The target is a DUF4298 domain-containing protein from a Methanophagales archaeon.

Target sequence: MAVDYANALMEYIKSEKDAKRLRVIELGVRKMLEHELIEIEEKCEKYKKSEERFISKYNMDFNEFERGFKEGEFPEDSDMDYVEWYAMHDAYDYWKKKYAILEGVLR

Starting binder, a nanobody numbered sequentially along its chain: EVQLVESGGGLVQAGGSLRLSCAASGSIYGVNLMGWYRQAPGKQRVVVASITTEGKPLYSNSVKGRFTISRDNAKNTVYLQMNSLKPEDTAVYYCWLLNYDFDDYWGQGTQVTVSS

A model of the two together, with the target as the first chain:
């Protein structure tokens, strides 16, 4: 059975009245979240950069490519590119949204 | 680890239909796409269809209009309804799952054979 450390931490914080001990915990949690923010930023850059291959190959952005693809404007071997590019585009959006949420928590 | 279990393959006459199912289990977090690839004898594995978490289907142009992909997020299961089957659809069909970390997982494959 996995231990739910997030809930355990919150219950400990609620019970702890020593301001110095709470400050140490707060600083530790902040450091962990700052590390997580850096990792998420690296994912955003990775998937944004991965899209550049397709932008260069087709000389257009994803929205233009998707419209043309659905209208049959590209060779059949572009099916794999479409799935790959969509996945990268959607992953960038996913991680960018997580970045914004976490950055807001750390303000 | 993610496990993918496929079912529904078999032998069918041209013009017939088959329905493939694939259930995902294990550490299924942050799923980007689920879908199906196929590999015909002597050819490379190529995409057939995929579907996003929101239910947006993506089809190869070779199956568009004949195949329908659908997804049950509560069961982490993807389905491929294959209609108007042709001998050219003969292949091993692989279930595929991609998460948002770009880890991909594959089923062991199910044979679909379309006789003329």
């Amino acid at each position: 059975m996995a231990v739910d450390y997030a809930n355990a931490l919150m219950e400990y914080i609620k019970s702890e009245k020593d301001a110095k001990r709470l400050r140490v915990i707060e600083l530790g949690v902040r450091k962990m979240l700052e590390h997580e923010l850096i990792e998420i930023e690296e994912k955003c850059e990775k998937y944004k950069k991965s899209e550049e291959r397709f932008i260069s190959k087709y000389n257009m952005d994803f929205n233009e490519f998707e419209r043309g693809f659905k209208e049959g404007e590209f060779p059949e071997d572009s099916d794999m590119d479409y799935v790959e590019w969509y996945a990268m585009h959607d992953a960038y959006d996913y991680w960018k949204k997580k970045y914004a949420i976490l950055e807001g928590v750390l303000r | 680890e993610v496990q993918l279990v496929e079912s529904g393959g078999g032998l069918v006459q041209a013009g017939g239909s088959l329905r493939l199912s694939c259930a995902a289990s294990g550490s299924i977090y942050g799923v980007n796409l689920m879908g199906w690839y196929r590999q015909a004898p002597g050819k490379q594995r190529v995409v057939v269809a995929s579907i996003t978490t929101e239910g947006k289907p993506l089809y190869s142009n070779s199956v568009k209009g004949r195949f329908t992909i659908s997804r049950d997020n509560a069961k982490n299961t993807v389905y491929l309804q294959m209609n108007s089957l042709k001998p050219e659809d003969t292949a091993v069909y692989y279930c595929w799952l991609l998460n948002y970390d770009f880890d991909d997982y594959w089923g062991q494959g199910t044979q679909v054979t379309v006789s003329s």

All structures and binding effects described here are inferred by computation, and none has been observed in an experiment.

## Step 1: Y29F+Y59L

We edit two binder tyrosines together. Tyr29, in CDR1, has no stable contact with the target, and Tyr59, in CDR2, only grazes target Phe69.

The Y29F+Y59L variant shows improved predicted binding and becomes the reference, the best design so far, on which further edits are made. Phe29 and Leu59 add no contacts themselves, but binder Asn61 now rests against target Phe69. The benefit may be indirect, and we cannot assign it to either edit alone.

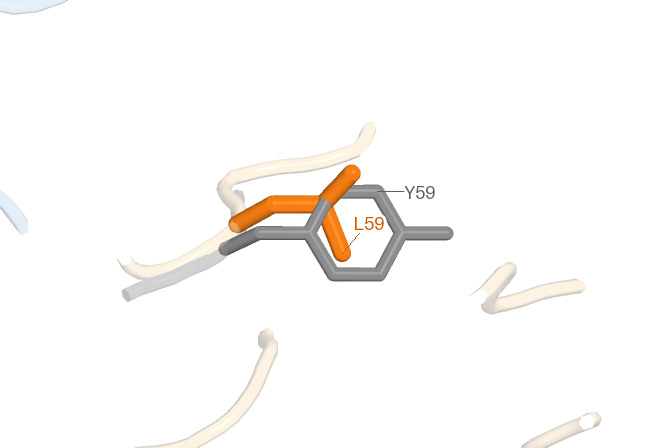
Close-up of Y59L, with the old side chain gray and the new one orange; target residues, blue in these close-ups, are too distant to appear here. Here and below, any dashes link polar atoms that lie close in one sampled model; the text counts only contacts that most of the models share.

## Step 2: L58I

Binder Leu58, in CDR2, lies against Tyr82 and Tyr86, a helical turn apart on the target.

If you make L58I, predicted binding goes down sharply, so the reference keeps leucine. Ile58 touches the same tyrosines, and the contacts alone do not explain the loss. Isoleucine branches closer to the backbone, which may fit these rings less well.

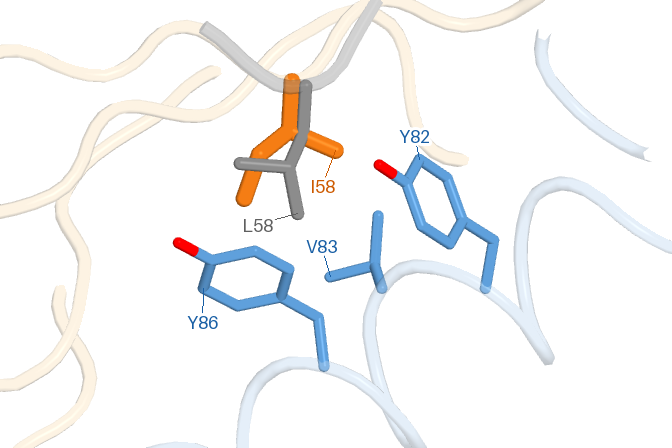
L58I beside target Tyr82, Val83 and Tyr86.

## Step 3: K56R

Binder Lys56, in CDR2, forms a salt bridge with target Glu66 and leans on Tyr86, while sitting near the like charge of target Lys70.

As for K56R, the binder ends up binding worse in the prediction, and lysine stays. Arg56 keeps the salt bridge and the proximity to Lys70 but loses Tyr86. Lysine probably contributes through its hydrocarbon stem as well as its charge.

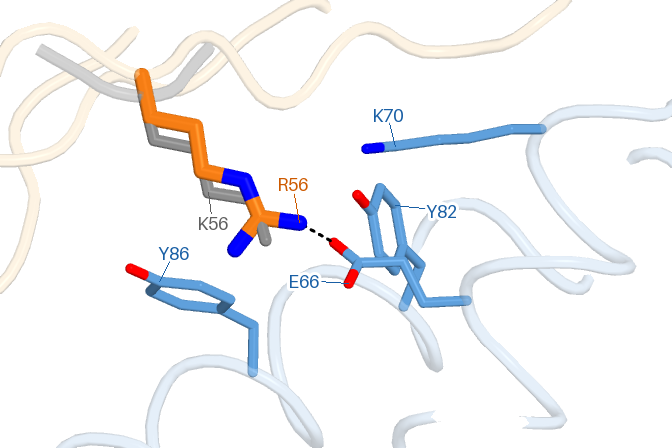
K56R with target Glu66, Lys70, Tyr82 and Tyr86.

## Step 4: F102M

Binder Phe102, in CDR3, fills a largely nonpolar site formed by target Tyr47, Ala87, Met88 and Ala91.

The F102M variant shows improved computed binding and is the new reference. Met102 retains Tyr47, Ala87 and Met88 but gives up Ala91, so added contact is not the explanation. A flexible hydrophobic chain may settle here more comfortably than a rigid ring.

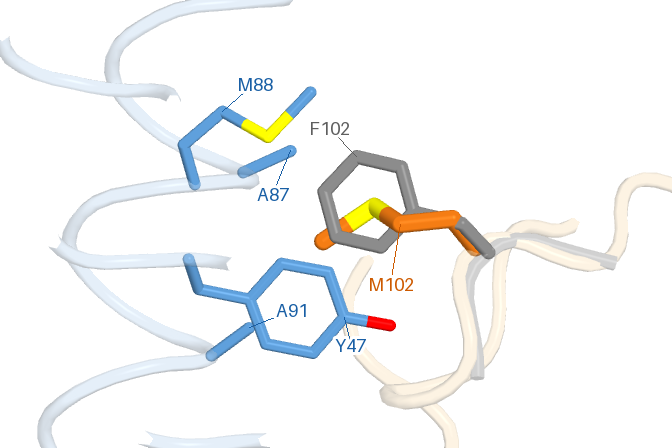
F102M among target Tyr47, Ala87, Met88 and Ala91.

## Step 5: P57K

Binder Pro57 lies between two CDR2 residues that touch the target, but makes no lasting contact itself.

If you make P57K, predicted binding stays about level, and the edit is not kept. Lys57 finds no partner either, which probably explains why such a different side chain matters so little.

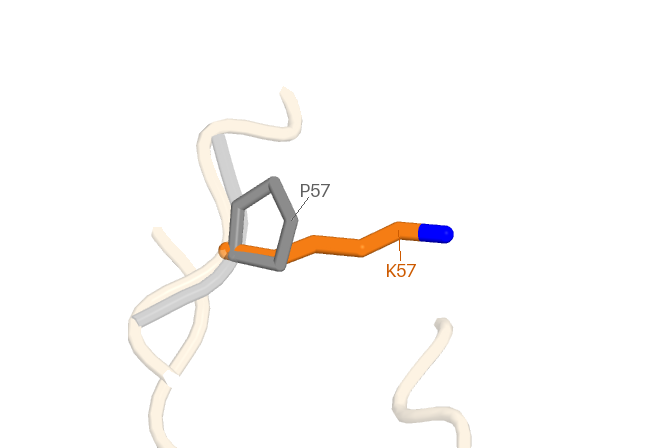
P57K, with no target residue near enough to be drawn.

## Step 6: K56G+L58R

This pair replaces binder Lys56, which engages target Glu66 and Tyr86, and binder Leu58, which meets Tyr82 and Tyr86.

With K56G+L58R, the binder ends up with far weaker modelled binding, and the reference stands. Gly56 has no stable contact. Arg58 takes over the Glu66 salt bridge, close to target Lys70, touches both tyrosines and hydrogen-bonds to Tyr82. Elsewhere, binder Asn61 loses target Phe69, binder Met102 loses Met88, and binder Tyr100 loses its hydrogen bond to Asp90. Relocating the charge may shift the whole binder, though the two edits cannot be separated.

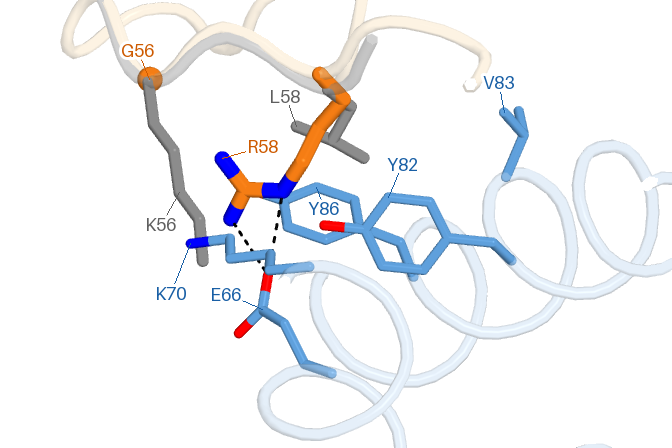
K56G+L58R with target Glu66, Lys70, Tyr82, Val83 and Tyr86.

## Step 7: L58F

Here an aromatic ring replaces binder Leu58, the partner of target Tyr82 and Tyr86.

The L58F variant shows reduced predicted binding and is set aside. Phe58 keeps Tyr82 and reaches target Phe69, Asp79 and Val83, but leaves Tyr86. Binder Asn61 trades Phe69 for target Glu76, and binder Lys64 loses its hydrogen bond to the target's Lys70 backbone. The larger ring seems to gain its contacts at its neighbors' expense.

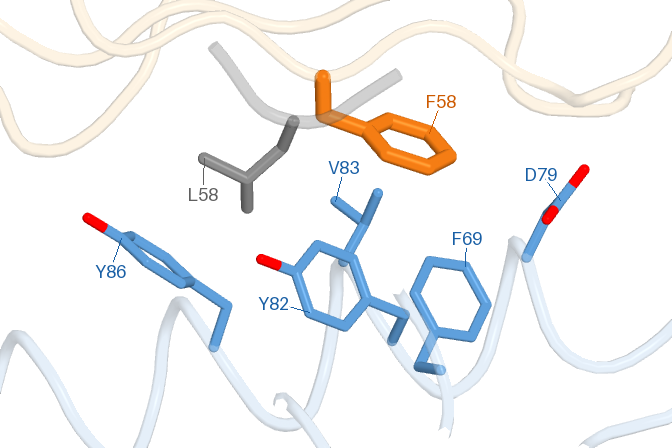
L58F with target Phe69, Asp79, Tyr82, Val83 and Tyr86.

## Step 8: S50D+L58I

Binder Ser50, in CDR2, only brushes target Val83. We edit it along with binder Leu58, which rests on Tyr82 and Tyr86.

If you make S50D+L58I, computed binding falls steeply, and neither edit is carried forward. Asp50 still skims Val83, while Ile58 holds only Tyr82. Binder Val47, Lys56 and Ser60 lose target Val83, Tyr86 and Asp79, respectively. A carboxylate beside a nonpolar surface could be costly, but L58I alone already lowers the prediction, so the aspartate's share is unknown.

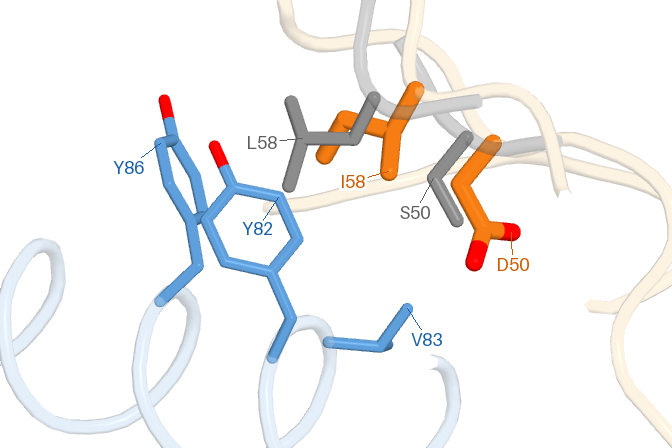
S50D+L58I near target Tyr82, Val83 and Tyr86.

## Step 9: T52I

Binder Thr52, in CDR2, is another residue lying against target Tyr86.

As for T52I, the binder is predicted to bind far worse, so threonine remains. Ile52 still meets Tyr86, but binder Asn61 parts from target Phe69. The extra bulk or the missing hydroxyl may disturb how CDR2 sits, although the contacts say little about so large a drop.

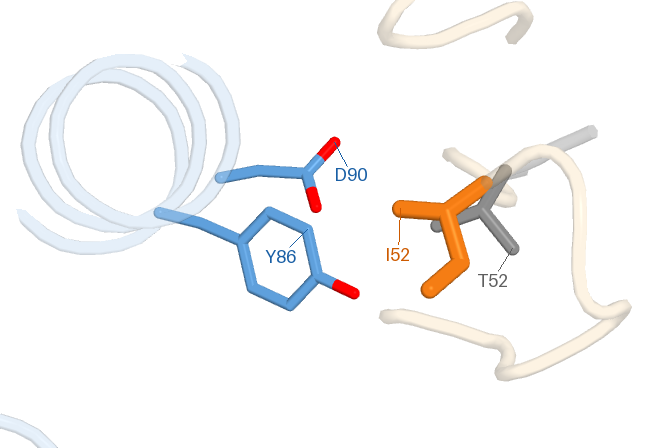
T52I next to target Tyr86 and Asp90.

## Step 10: L58A

Now binder Leu58, against target Tyr82 and Tyr86, is trimmed to a methyl side chain.

The L58A variant shows greatly reduced predicted binding and is dropped. Ala58 still touches both tyrosines, but other contacts rearrange. Binder Phe29 gains target Tyr94 and Trp95, and binder Val31 gains Tyr94. Meanwhile, binder Asn32 loses its hydrogen bond to the target's Ala87 backbone, and binder Leu33 and Trp96 lose Tyr86 and Val83, respectively. The binder may be tilting to compensate for the missing volume.

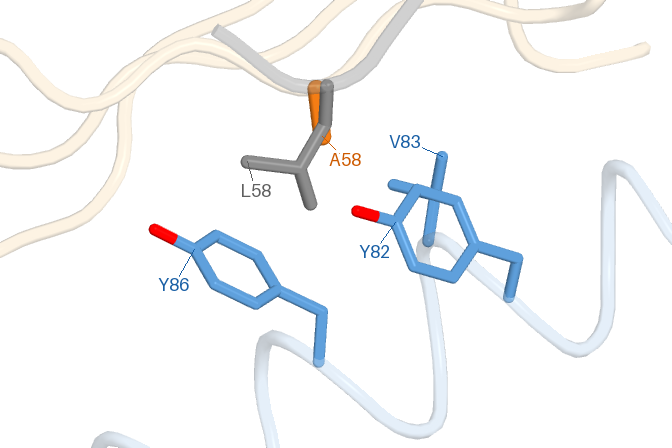
L58A facing target Tyr82, Val83 and Tyr86.

## Step 11: L58I

We return to isoleucine in place of binder Leu58, which contacts target Tyr82 and Tyr86, this time in a reference that carries Met102.

If you make L58I here, modelled binding goes down, though less severely than in step 2, and leucine stays. Ile58 keeps both tyrosines, while binder Asn61 loses target Phe69. Since smaller, larger and differently branched replacements all fare worse, the site probably selects for leucine's shape as well as its hydrophobicity.

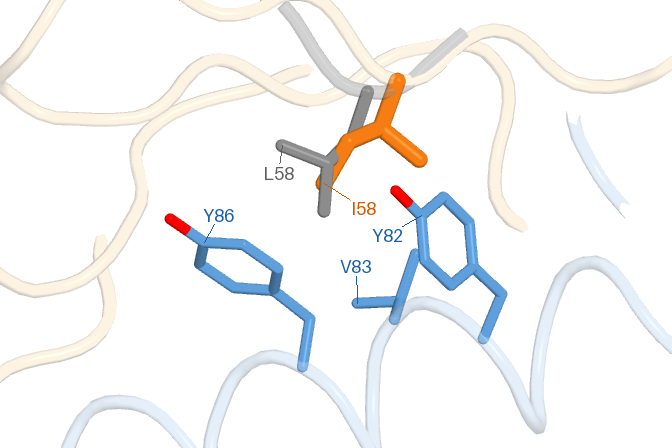
L58I against target Tyr82, Val83 and Tyr86.

## Step 12: L59T

Binder Leu59, introduced in step 1, has only a glancing contact with target Phe69.

With L59T, the binder is expected to bind about as well as before, and the reference is unchanged. Thr59 is just as marginal a neighbor of Phe69, which suggests that leucine's nonpolar surface does little here.

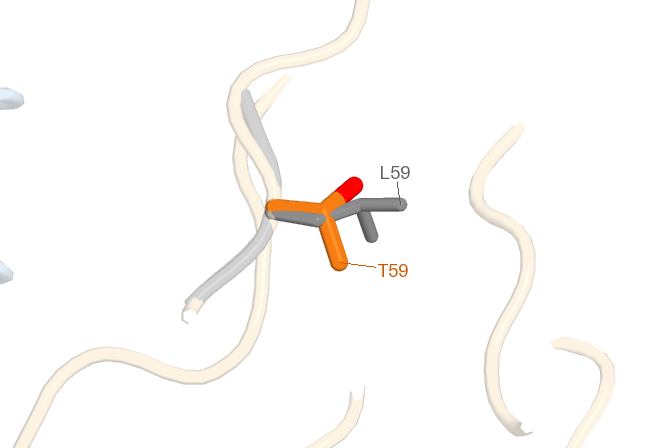
L59T, with no target residue close enough to show.

## Step 13: G30M

Binder Gly30, in CDR1, sits just within reach of target Tyr94.

The G30M variant shows essentially unchanged predicted binding and is not adopted. Met30 does reach target Trp95. A contact at the rim of the interface may bury too little surface to repay the cost of ordering a long side chain.

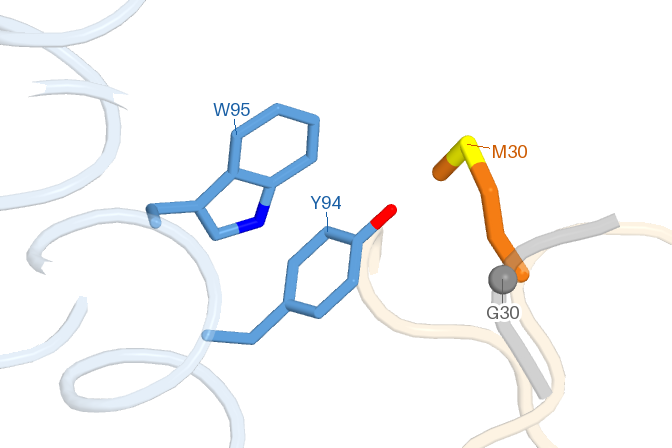
G30M near target Tyr94 and Trp95.

## Step 14: G30N

The same binder glycine, at the fringe of target Tyr94, now becomes a polar amide.

If you make G30N, computed binding holds roughly steady, and the reference keeps glycine. Asn30 makes only the same faint contact with Tyr94. Together with step 13, this suggests a tolerant, peripheral position.

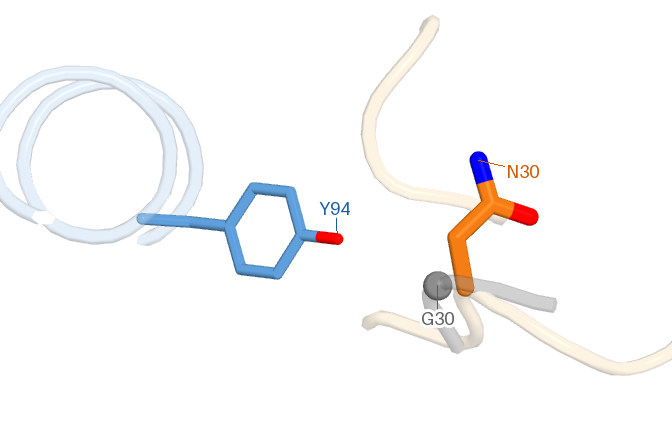
G30N beside target Tyr94.

## Step 15: N32L

Binder Asn32, in CDR1, hydrogen-bonds to the backbone of target Ala87.

As for N32L, the binder ends up binding better in the prediction, and this variant becomes the reference. Leu32 gives up the hydrogen bond and nestles against target Tyr86, Ala87 and Ala91. Small alanines leave a shallow nonpolar patch on the helix, and covering it is probably worth more than a bond to a backbone already hydrogen-bonded within that helix.

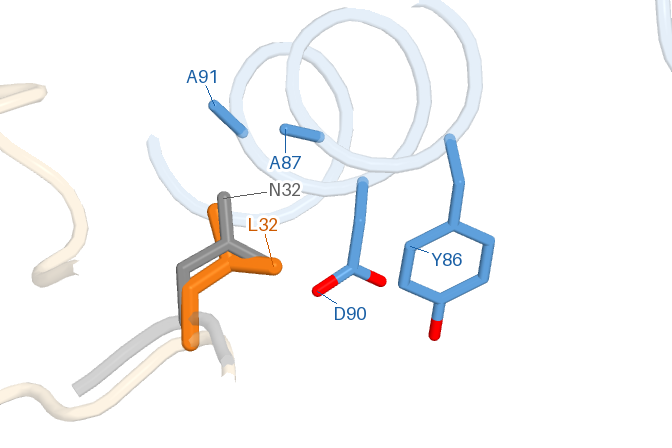
N32L with target Tyr86, Ala87, Asp90 and Ala91.

## Step 16: Y100D

Binder Tyr100, in CDR3, lies against target Asp90, Ala91, Tyr94 and Trp95. It also hydrogen-bonds to Asp90 and, through its backbone, to Trp95.

The Y100D variant shows much weaker predicted binding and is discarded. It cannot be placed reliably on the target, so its contacts are unknown. Plausibly, the edit removes an aromatic anchor while bringing a negative charge near target Asp90.

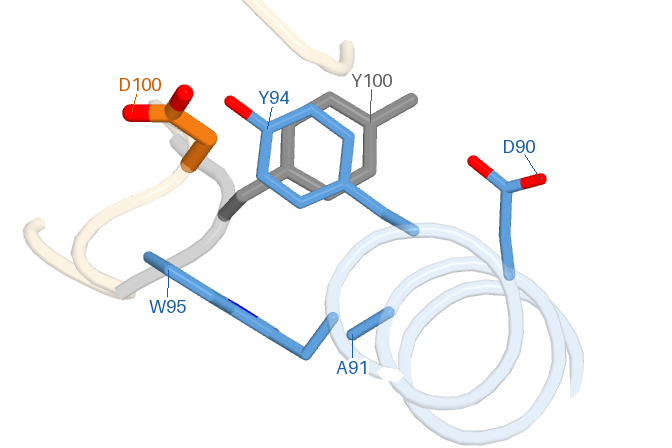
Y100D laid onto the reference's pose, with target Asp90, Ala91, Tyr94 and Trp95.

## Step 17: D101G

Binder Asp101, in CDR3, forms a salt bridge with target Lys43.

If you make D101G, predicted binding goes down, so aspartate is retained. Gly101 merely grazes target Tyr47 and Trp95. The lost charge pair is the likely cause, and glycine may also loosen the loop.

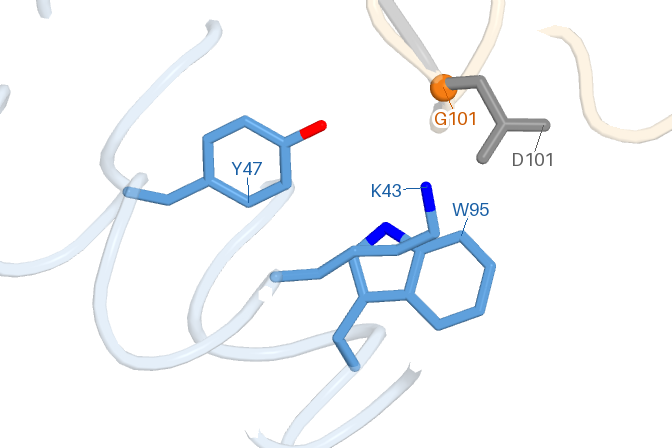
D101G with target Lys43, Tyr47 and Trp95.

## What the target favors

The best design overall is the reference from step 15, carrying Y29F+N32L+Y59L+F102M. It is predicted to bind far better than the starting nanobody, with a confidently modelled interface.

Final sequence: EVQLVESGGGLVQAGGSLRLSCAASGSIFGVLLMGWYRQAPGKQRVVVASITTEGKPLLSNSVKGRFTISRDNAKNTVYLQMNSLKPEDTAVYYCWLLNYDMDDYWGQGTQVTVSS

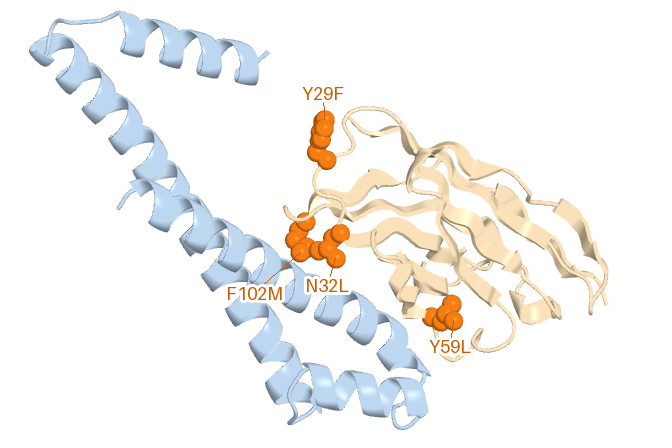
The final complex, with the target pale blue, the binder pale orange and the side chains that differ from the start shown as orange spheres.

The predictions favor well-fitted nonpolar side chains along the target helix running from Asp79 to Trp95. On the binder, that means leucine at 58 against the target's Tyr82 and Tyr86, leucine at 32 over Ala87 and Ala91, and methionine at 102 beside Tyr47 and Met88. Binder Tyr100 appears to anchor the end near target Tyr94 and Trp95, and the compact Thr52 is preferred to isoleucine beside Tyr86.

Flanking charges are favored too: binder Lys56 for target Glu66, and binder Asp101 for target Lys43. The binder's Leu33, Tyr37, Val47, Ser60, Asn61, Lys64 and Trp96 also contact the target, but no step tests them directly. Binder positions 30, 57 and 59 tolerate the single edits tried, without gain.

The predictions argue against reshaping binder Leu58, enlarging Thr52, replacing Lys56 even with arginine, putting an acid in place of Tyr100, or removing the side chain of Asp101. On this surface, the fit of a side chain appears to matter more than how many residues it touches.